Interviewer: A glutamate on one helix of the target, a DUF5830 family protein from Halobacteria, meets a tyrosine and a pair of arginines from our 65-residue minibinder.

The target reads: MDERVELGLALLERLEYESLPLPEVVDRIETVTNDPIVTRTILDEAELRGLIEREEGIVRVKSRQYVRFEEQVVTKEGDFSCRRCGSSLSTGYFLKLEGGELGPFGSSCIRKVTGRE

The starting binder reads: MREELLKNPEFREFFEDYWDLFPEFFAAVRAAGLSEEEIEEAYEEFMAGMGDVFERRLRRRRRRQ

The two are predicted to dock like this:
């Protein structure tokens, strides 16, 4: 299985949202990959596994395995560009997932990506 | 249809890649018995959302190239 697919599935499994419009799900997957074929593969596989349901332009999140920030979020100092928004960062937040590490993010973007707000 | 976004050829290619990959996702919208007005509204909302994704992708590319 493609490493990008594994990471995307791990991300979707941990979303702390009840539901999201499809473009917002694509927004989070964009932090893993910009390839629309890989994005489609992630969504199809997630639905097959019961991690999500797709209904009328809305993606319902079925998993409740939310990110444990103290254990799964690591910070590093440096010169980064946020993987979601592109902003310059001196502190990068990295999310540790079963399929790999995702990041860096600014603090607000990692919360938006995971739904921890 | 949002004419301003569709005038951008890079956005058209981006949108078509995603639109073509998700046609069954919107088949349920059409089958739900929605009016033509409601269907067009759903399409415009999808396009606006994908526009935000596209703009964010462009910002990522420009900031750290």
């Amino acid at each position: 299985m493609d490493e990008r697919v594994e990471l995307g599935l791990a991300l979707l499994e941990r979303l702390e949202y009840e539901s999201l419009p499809l473009p917002e799900v694509v927004d989070r997957i964009e932090t893993v990959t910009n390839d629309p074929i890989v994005t489609r593969t992630i969504l199809d596989e997630a639905e097959l596994r019961g991690l999500i349901e797709r209904e009328e332009g809305i993606v319902r999140v079925k998993s409740r395995q939310y990110v444990r920030f103290e254990e799964q979020v690591v910070t590093k100092e440096g010169d980064f560009s946020c993987r979601r928004c592109g902003s310059s960062l001196s502190t990068g937040y990295f999310l540790k997932l079963e399929g790999g590490e995702l990041g860096p993010f600014g603090s607000s973007c990692i919360r938006k990506v995971t739904g921890r707000e | 249809m949002r004419e301003e976004l569709l005038k951008n050829p890079e956005f058209r290619e981006f949108f078509e890649d995603y639109w073509d990959l998700f046609p069954e996702f919107f088949a349920a919208v059409r089958a739900a018995g929605l009016s033509e007005e409601e269907i067009e509204e759903a399409y415009e909302e999808f396009m606006a959302g994908m526009g935000d994704v596209f703009e964010r992708r462009l910002r990522r590319r420009r900031r750290r190239q």

How do they fit together?

Designer: That glutamate is Glu30. Beside it, the target's Leu22, Pro23, Val26, Pro36 and Leu43 offer a nonpolar surface to the binder's second and third helices. All structures and effects here are computed by comparing predicted interfaces, not measured.

Interviewer: Taking the best design so far as the parent, what does the binder's Ala32 to Ser do?

Designer: Ala32, in the second helix, grazes the target's Glu56. The change is predicted to be neutral, so the parent stays. Serine makes no lasting contact, and there seems little to lose at this edge.

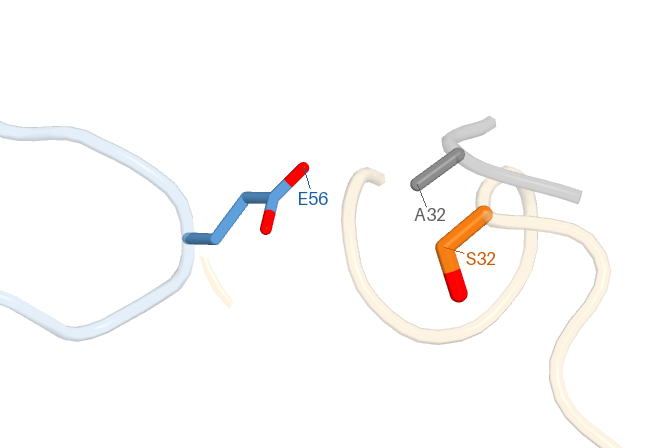
Ala32 to Ser near the target's Glu56, with old side chains gray, new ones orange and target residues blue. Each close-up shows one of several predicted models, with close polar atoms joined by dashes; the text follows the consensus of the predictions, so the two can differ.

Interviewer: What about Asp17 to Met with Arg57 to Lys?

Designer: Asp17 rests on the target's Pro36. Arg57, in the third helix, forms a salt bridge with the target's Glu30 and a hydrogen bond to its Asn34 backbone. Predicted affinity is much lower. Methionine keeps its contact and lysine keeps both polar links, though it packs less against Asn34. Arginine's broad, flat tip may fit better, but either change could be responsible.

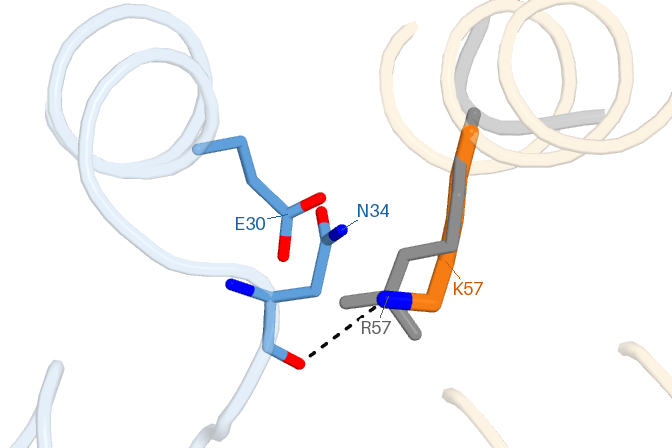
Arg57 to Lys with the target's Glu30 and Asn34.

Interviewer: And Leu21 to Val with Met50 to Glu?

Designer: Leu21 lies against the target's Pro36 and Arg40, and Met50 covers its Pro23. This mutant underperforms badly in silico, with no reliable placement on the target. Valine shortens the side chain and glutamate puts charge against a nonpolar ring; either might spoil the packing.

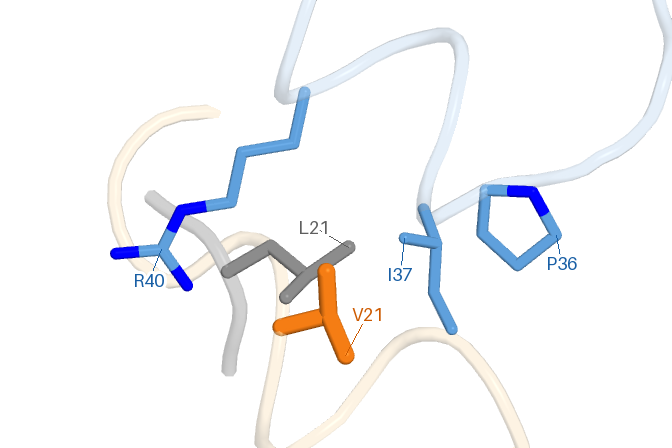
Leu21 to Val with the target's Pro36, Ile37 and Arg40.

Interviewer: How does Phe46 to Glu with Val53 to Asn fare?

Designer: Both sit in the third helix, Phe46 against the target's Leu22 and Pro23, Val53 against its Asp27 and Glu30. The pair is predicted to be strongly deleterious, and the docking becomes uncertain. Adding charge and polarity to this packing face probably makes it costlier to shed water.

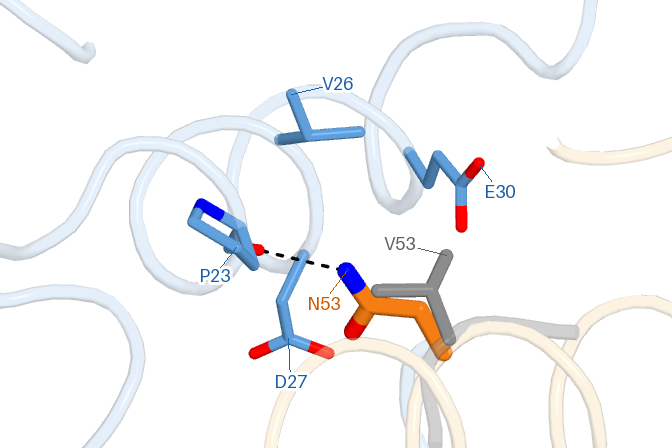
Val53 to Asn with the target's Pro23, Val26, Asp27 and Glu30.

Interviewer: Suppose we combine Phe22 to Asp and Val29 to Asp?

Designer: The binder's Phe22 nestles among the target's Leu22, Arg40 and Leu43, while Val29 skims its Glu56. Predicted affinity is far lower, and no trustworthy complex emerges. One carboxylate would face leucines and the other a like charge, both plausible penalties.

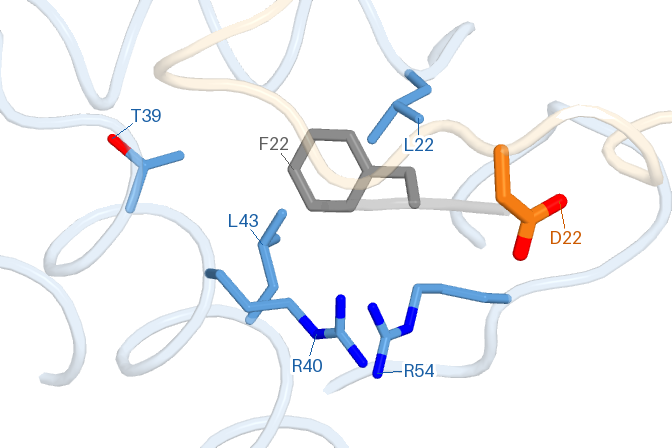
Phe22 to Asp, laid onto the parent's pose, with the target's Leu22, Thr39, Arg40, Leu43 and Arg54.

Interviewer: What happens with Arg56 to Tyr and Arg60 to Tyr?

Designer: These third-helix arginines form salt bridges with the target's Asp27 and Glu30, respectively. Both touch its Arg84, and Arg60 hydrogen-bonds to that backbone. In silico, the mutant greatly underperforms and lacks a dependable binding position. Tyrosine is uncharged, so the acidic patch presumably loses its counterweight.

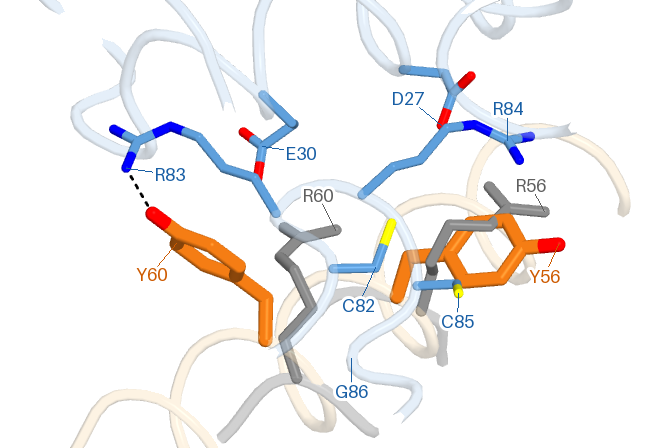
Arg56 to Tyr and Arg60 to Tyr with the target's Asp27, Glu30 and Cys82 through Gly86.

Interviewer: And the binder's Pro23 to Ser?

Designer: That proline sits in the second helix without a stable target contact. Predicted affinity is higher, making this the new parent. Serine has no steady partner either. The binder's Glu24 gains a salt bridge to the target's Arg54, while Tyr18, Leu21 and Phe22 lose some packing. The contacts don't clearly explain the gain; removing proline may relax the helix.

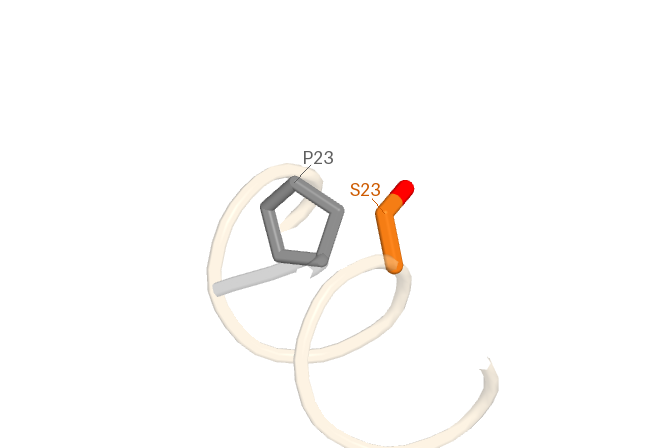
The binder's Pro23 to Ser, with no target residue close enough to draw.

Interviewer: On that parent, what of Val53 to Ile with Arg56 to Glu?

Designer: Val53 leans on the target's Asp27 and Glu30, and Arg56 pairs with Asp27 despite lying near the target's positive Arg84. The combination is predicted to be severely deleterious. Isoleucine additionally reaches the target's Pro23 and Val26, but glutamate only touches its Cys85. The lost salt bridge is the likelier cause, although the changes aren't separated.

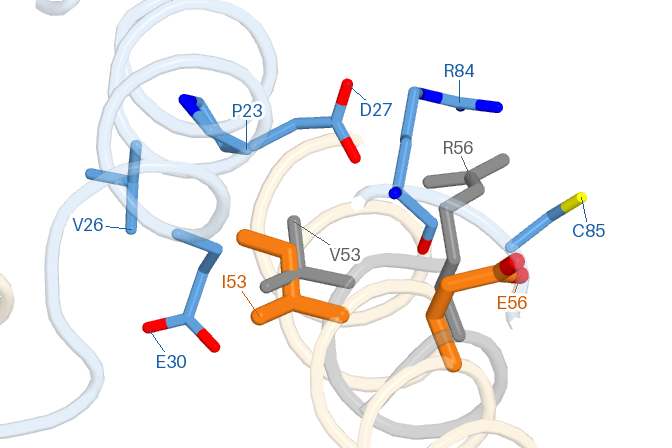
Val53 to Ile and Arg56 to Glu with the target's Pro23, Val26, Asp27, Glu30, Arg84 and Cys85.

Interviewer: How about Leu21 to Ile with Phe25 to Ala?

Designer: In this parent, Leu21 touches the target's Leu43, and Phe25 lies on its Glu56 and Gly57 loop. The mutant outperforms in silico and becomes the parent. Isoleucine contacts the target's Leu22, Thr39, Arg40 and Leu43, while alanine only brushes the surface. The binder's Tyr18 regains the target's Pro36 and bonds to its Asn34 backbone, though the Arg54 salt bridge goes. A branched side chain and a smaller neighbor may together seat the helix better.

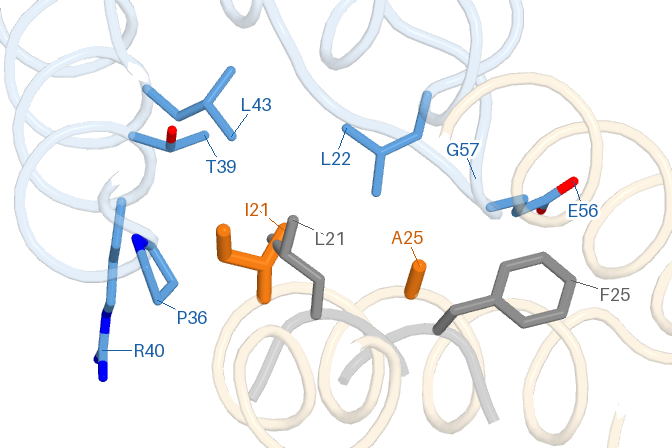
Leu21 to Ile and Phe25 to Ala with the target's Leu22, Pro36, Thr39, Arg40, Leu43, Glu56 and Gly57.

Interviewer: What does Lys7 to Ala with Ala32 to Ser do here?

Designer: Lys7, in the first helix, has no regular target partner, and Ala32 now rests on the target's Glu56. Predicted affinity is about the same, so neither is kept. Position 7 stays out of the interface and serine preserves the contact, suggesting that either small residue fits at 32.

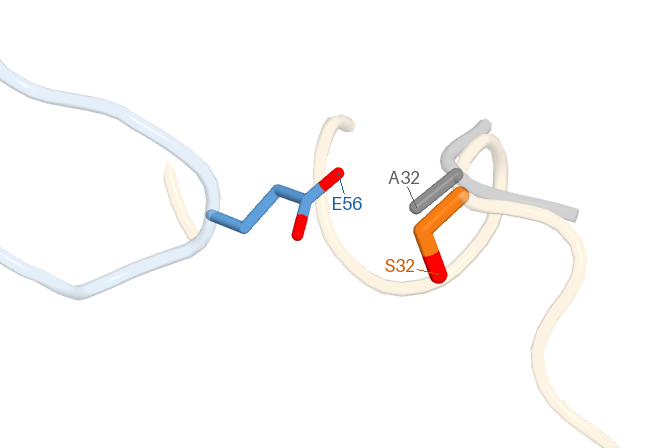
Ala32 to Ser beside the target's Glu56.

Interviewer: And Tyr18 to Leu with Val29 to Leu?

Designer: Tyr18 lies across the target's Val26, Pro36 and Thr39, hydrogen-bonding to Glu30 and the Asn34 backbone. Val29 meets the target's Glu56. Together they are predicted to be deleterious. Leu29 keeps its contact, but Leu18 loses Val26 and both hydrogen bonds. That points to the missing tyrosine, without isolating it.

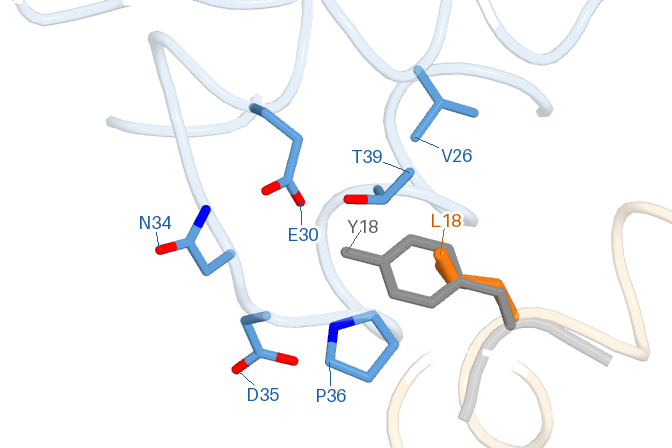
Tyr18 to Leu with the target's Val26, Glu30, Asn34, Asp35, Pro36 and Thr39.

Interviewer: What about Glu24 to Ile alone?

Designer: Glu24, in the second helix, only just reaches the target's Arg40 and Arg54. With isoleucine, predicted affinity is lower. It finds no steady partner, and even a loose attraction to those arginines may have helped.

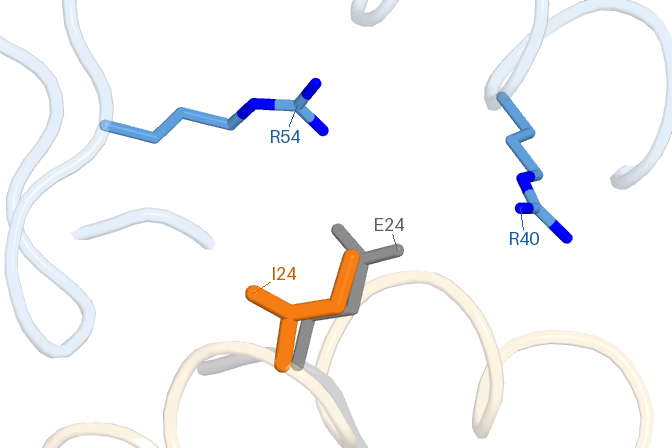
Glu24 to Ile near the target's Arg40 and Arg54.

Interviewer: And Glu24 to Phe?

Designer: It replaces the same glutamate near the same arginines, and it too underperforms in silico. The ring settles against nothing on the target. Both results suggest that negative charge matters more here than nonpolar bulk.

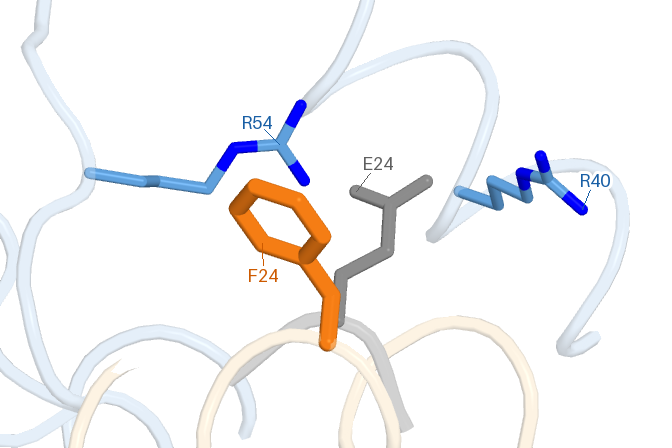
Glu24 to Phe near the target's Arg40 and Arg54.

Interviewer: How does Asp17 to Gln do?

Designer: Asp17 still sits against the target's Pro36. The change is predicted to be neutral and isn't carried forward. Glutamine keeps that contact amid small shifts elsewhere, so the charge appears dispensable.

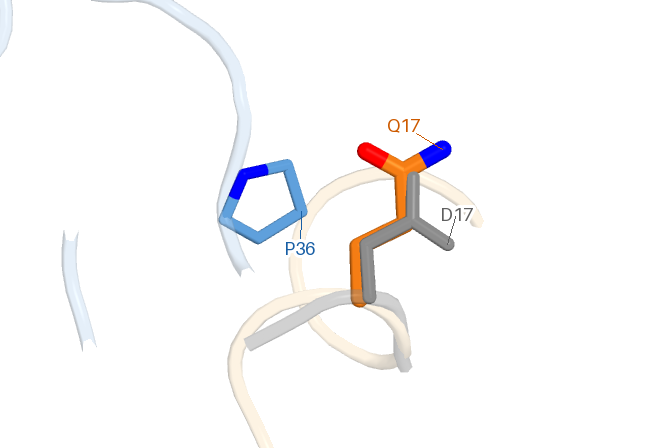
Asp17 to Gln beside the target's Pro36.

Interviewer: What comes of Val29 to Ile with Phe46 to Thr?

Designer: Val29 touches the target's Glu56, and Phe46 covers its Leu22 and Pro23. The pair is predicted to be beneficial and gives a new parent. Isoleucine holds the contact, while threonine scarcely reaches that proline. The binder's Phe22 now meets the target's Pro23 and Met50 its Val26, though Tyr18 loses the Asn34 bond. Removing the ring may let neighbors close in, but neither change can take sole credit.

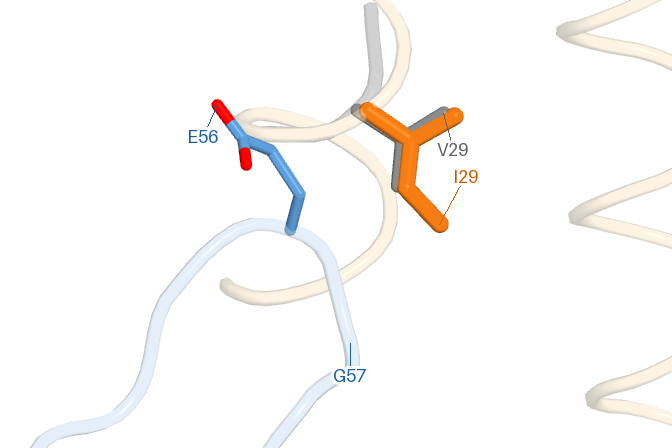
Val29 to Ile with the target's Glu56 and Gly57.

Interviewer: And Tyr18 to Trp?

Designer: Tyr18 spans the target's Val26, Pro36 and Thr39 and donates a hydrogen bond to Glu30. Predicted affinity is much lower, so the parent stays. Tryptophan retains the packing partners but loses the bond, and the binder's Asp17, Ile21 and Met50 each lose some contact. As with leucine, the missing hydroxyl probably matters, and the larger ring may also displace neighbors.

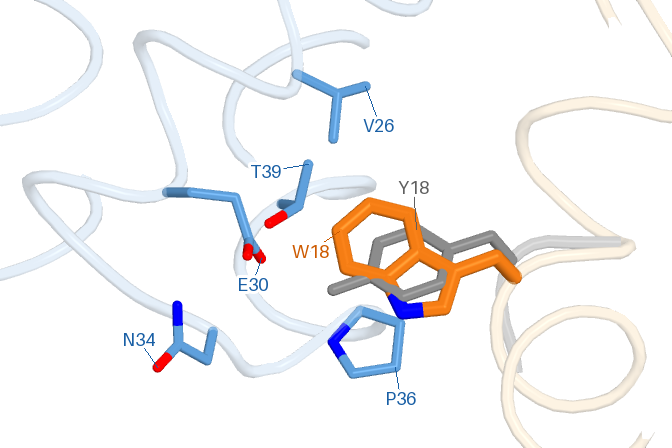
Tyr18 to Trp with the target's Val26, Glu30, Asn34, Pro36 and Thr39.

Interviewer: Which design comes out best overall?

Designer: The one carrying Leu21 to Ile, Pro23 to Ser, Phe25 to Ala, Val29 to Ile and Phe46 to Thr. It far outperforms the start in silico, with a confidently modelled interface.

Its sequence is: MREELLKNPEFREFFEDYWDIFSEAFAAIRAAGLSEEEIEEAYEETMAGMGDVFERRLRRRRRRQ

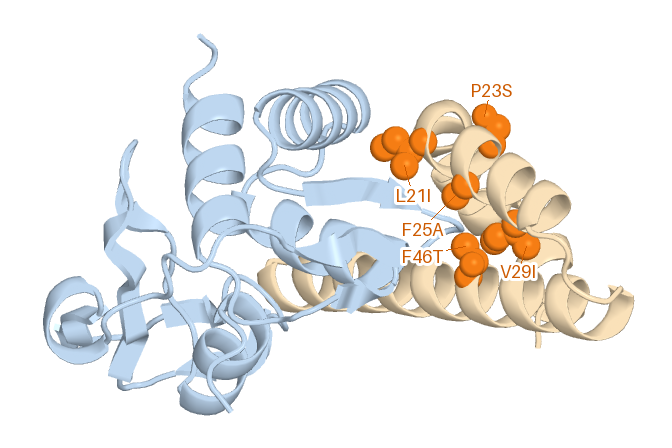
The whole final complex, with the target pale blue, the binder pale orange and side chains that differ from the start as orange spheres.

Interviewer: So what does this target want from a binder?

Designer: The predictions favor tyrosine at binder position 18, combining packing with a hydrogen bond to the target's Glu30. They favor nonpolar Ile21, Phe22 and Met50 over the target's Leu22, Pro23, Val26 and Leu43, and arginines at 56, 57 and 60 facing its Asp27 and Glu30. The binder's Glu24 suits the target's Arg40, and Ile29 rests on its Glu56. Much of this comes from paired changes, including the room for smaller residues at 25 and 46. The predictions argue against proline at binder position 23, acids on the nonpolar face, nonpolar residues at 24, and giving up either the tyrosine hydroxyl or the positive charge opposite the acidic patch.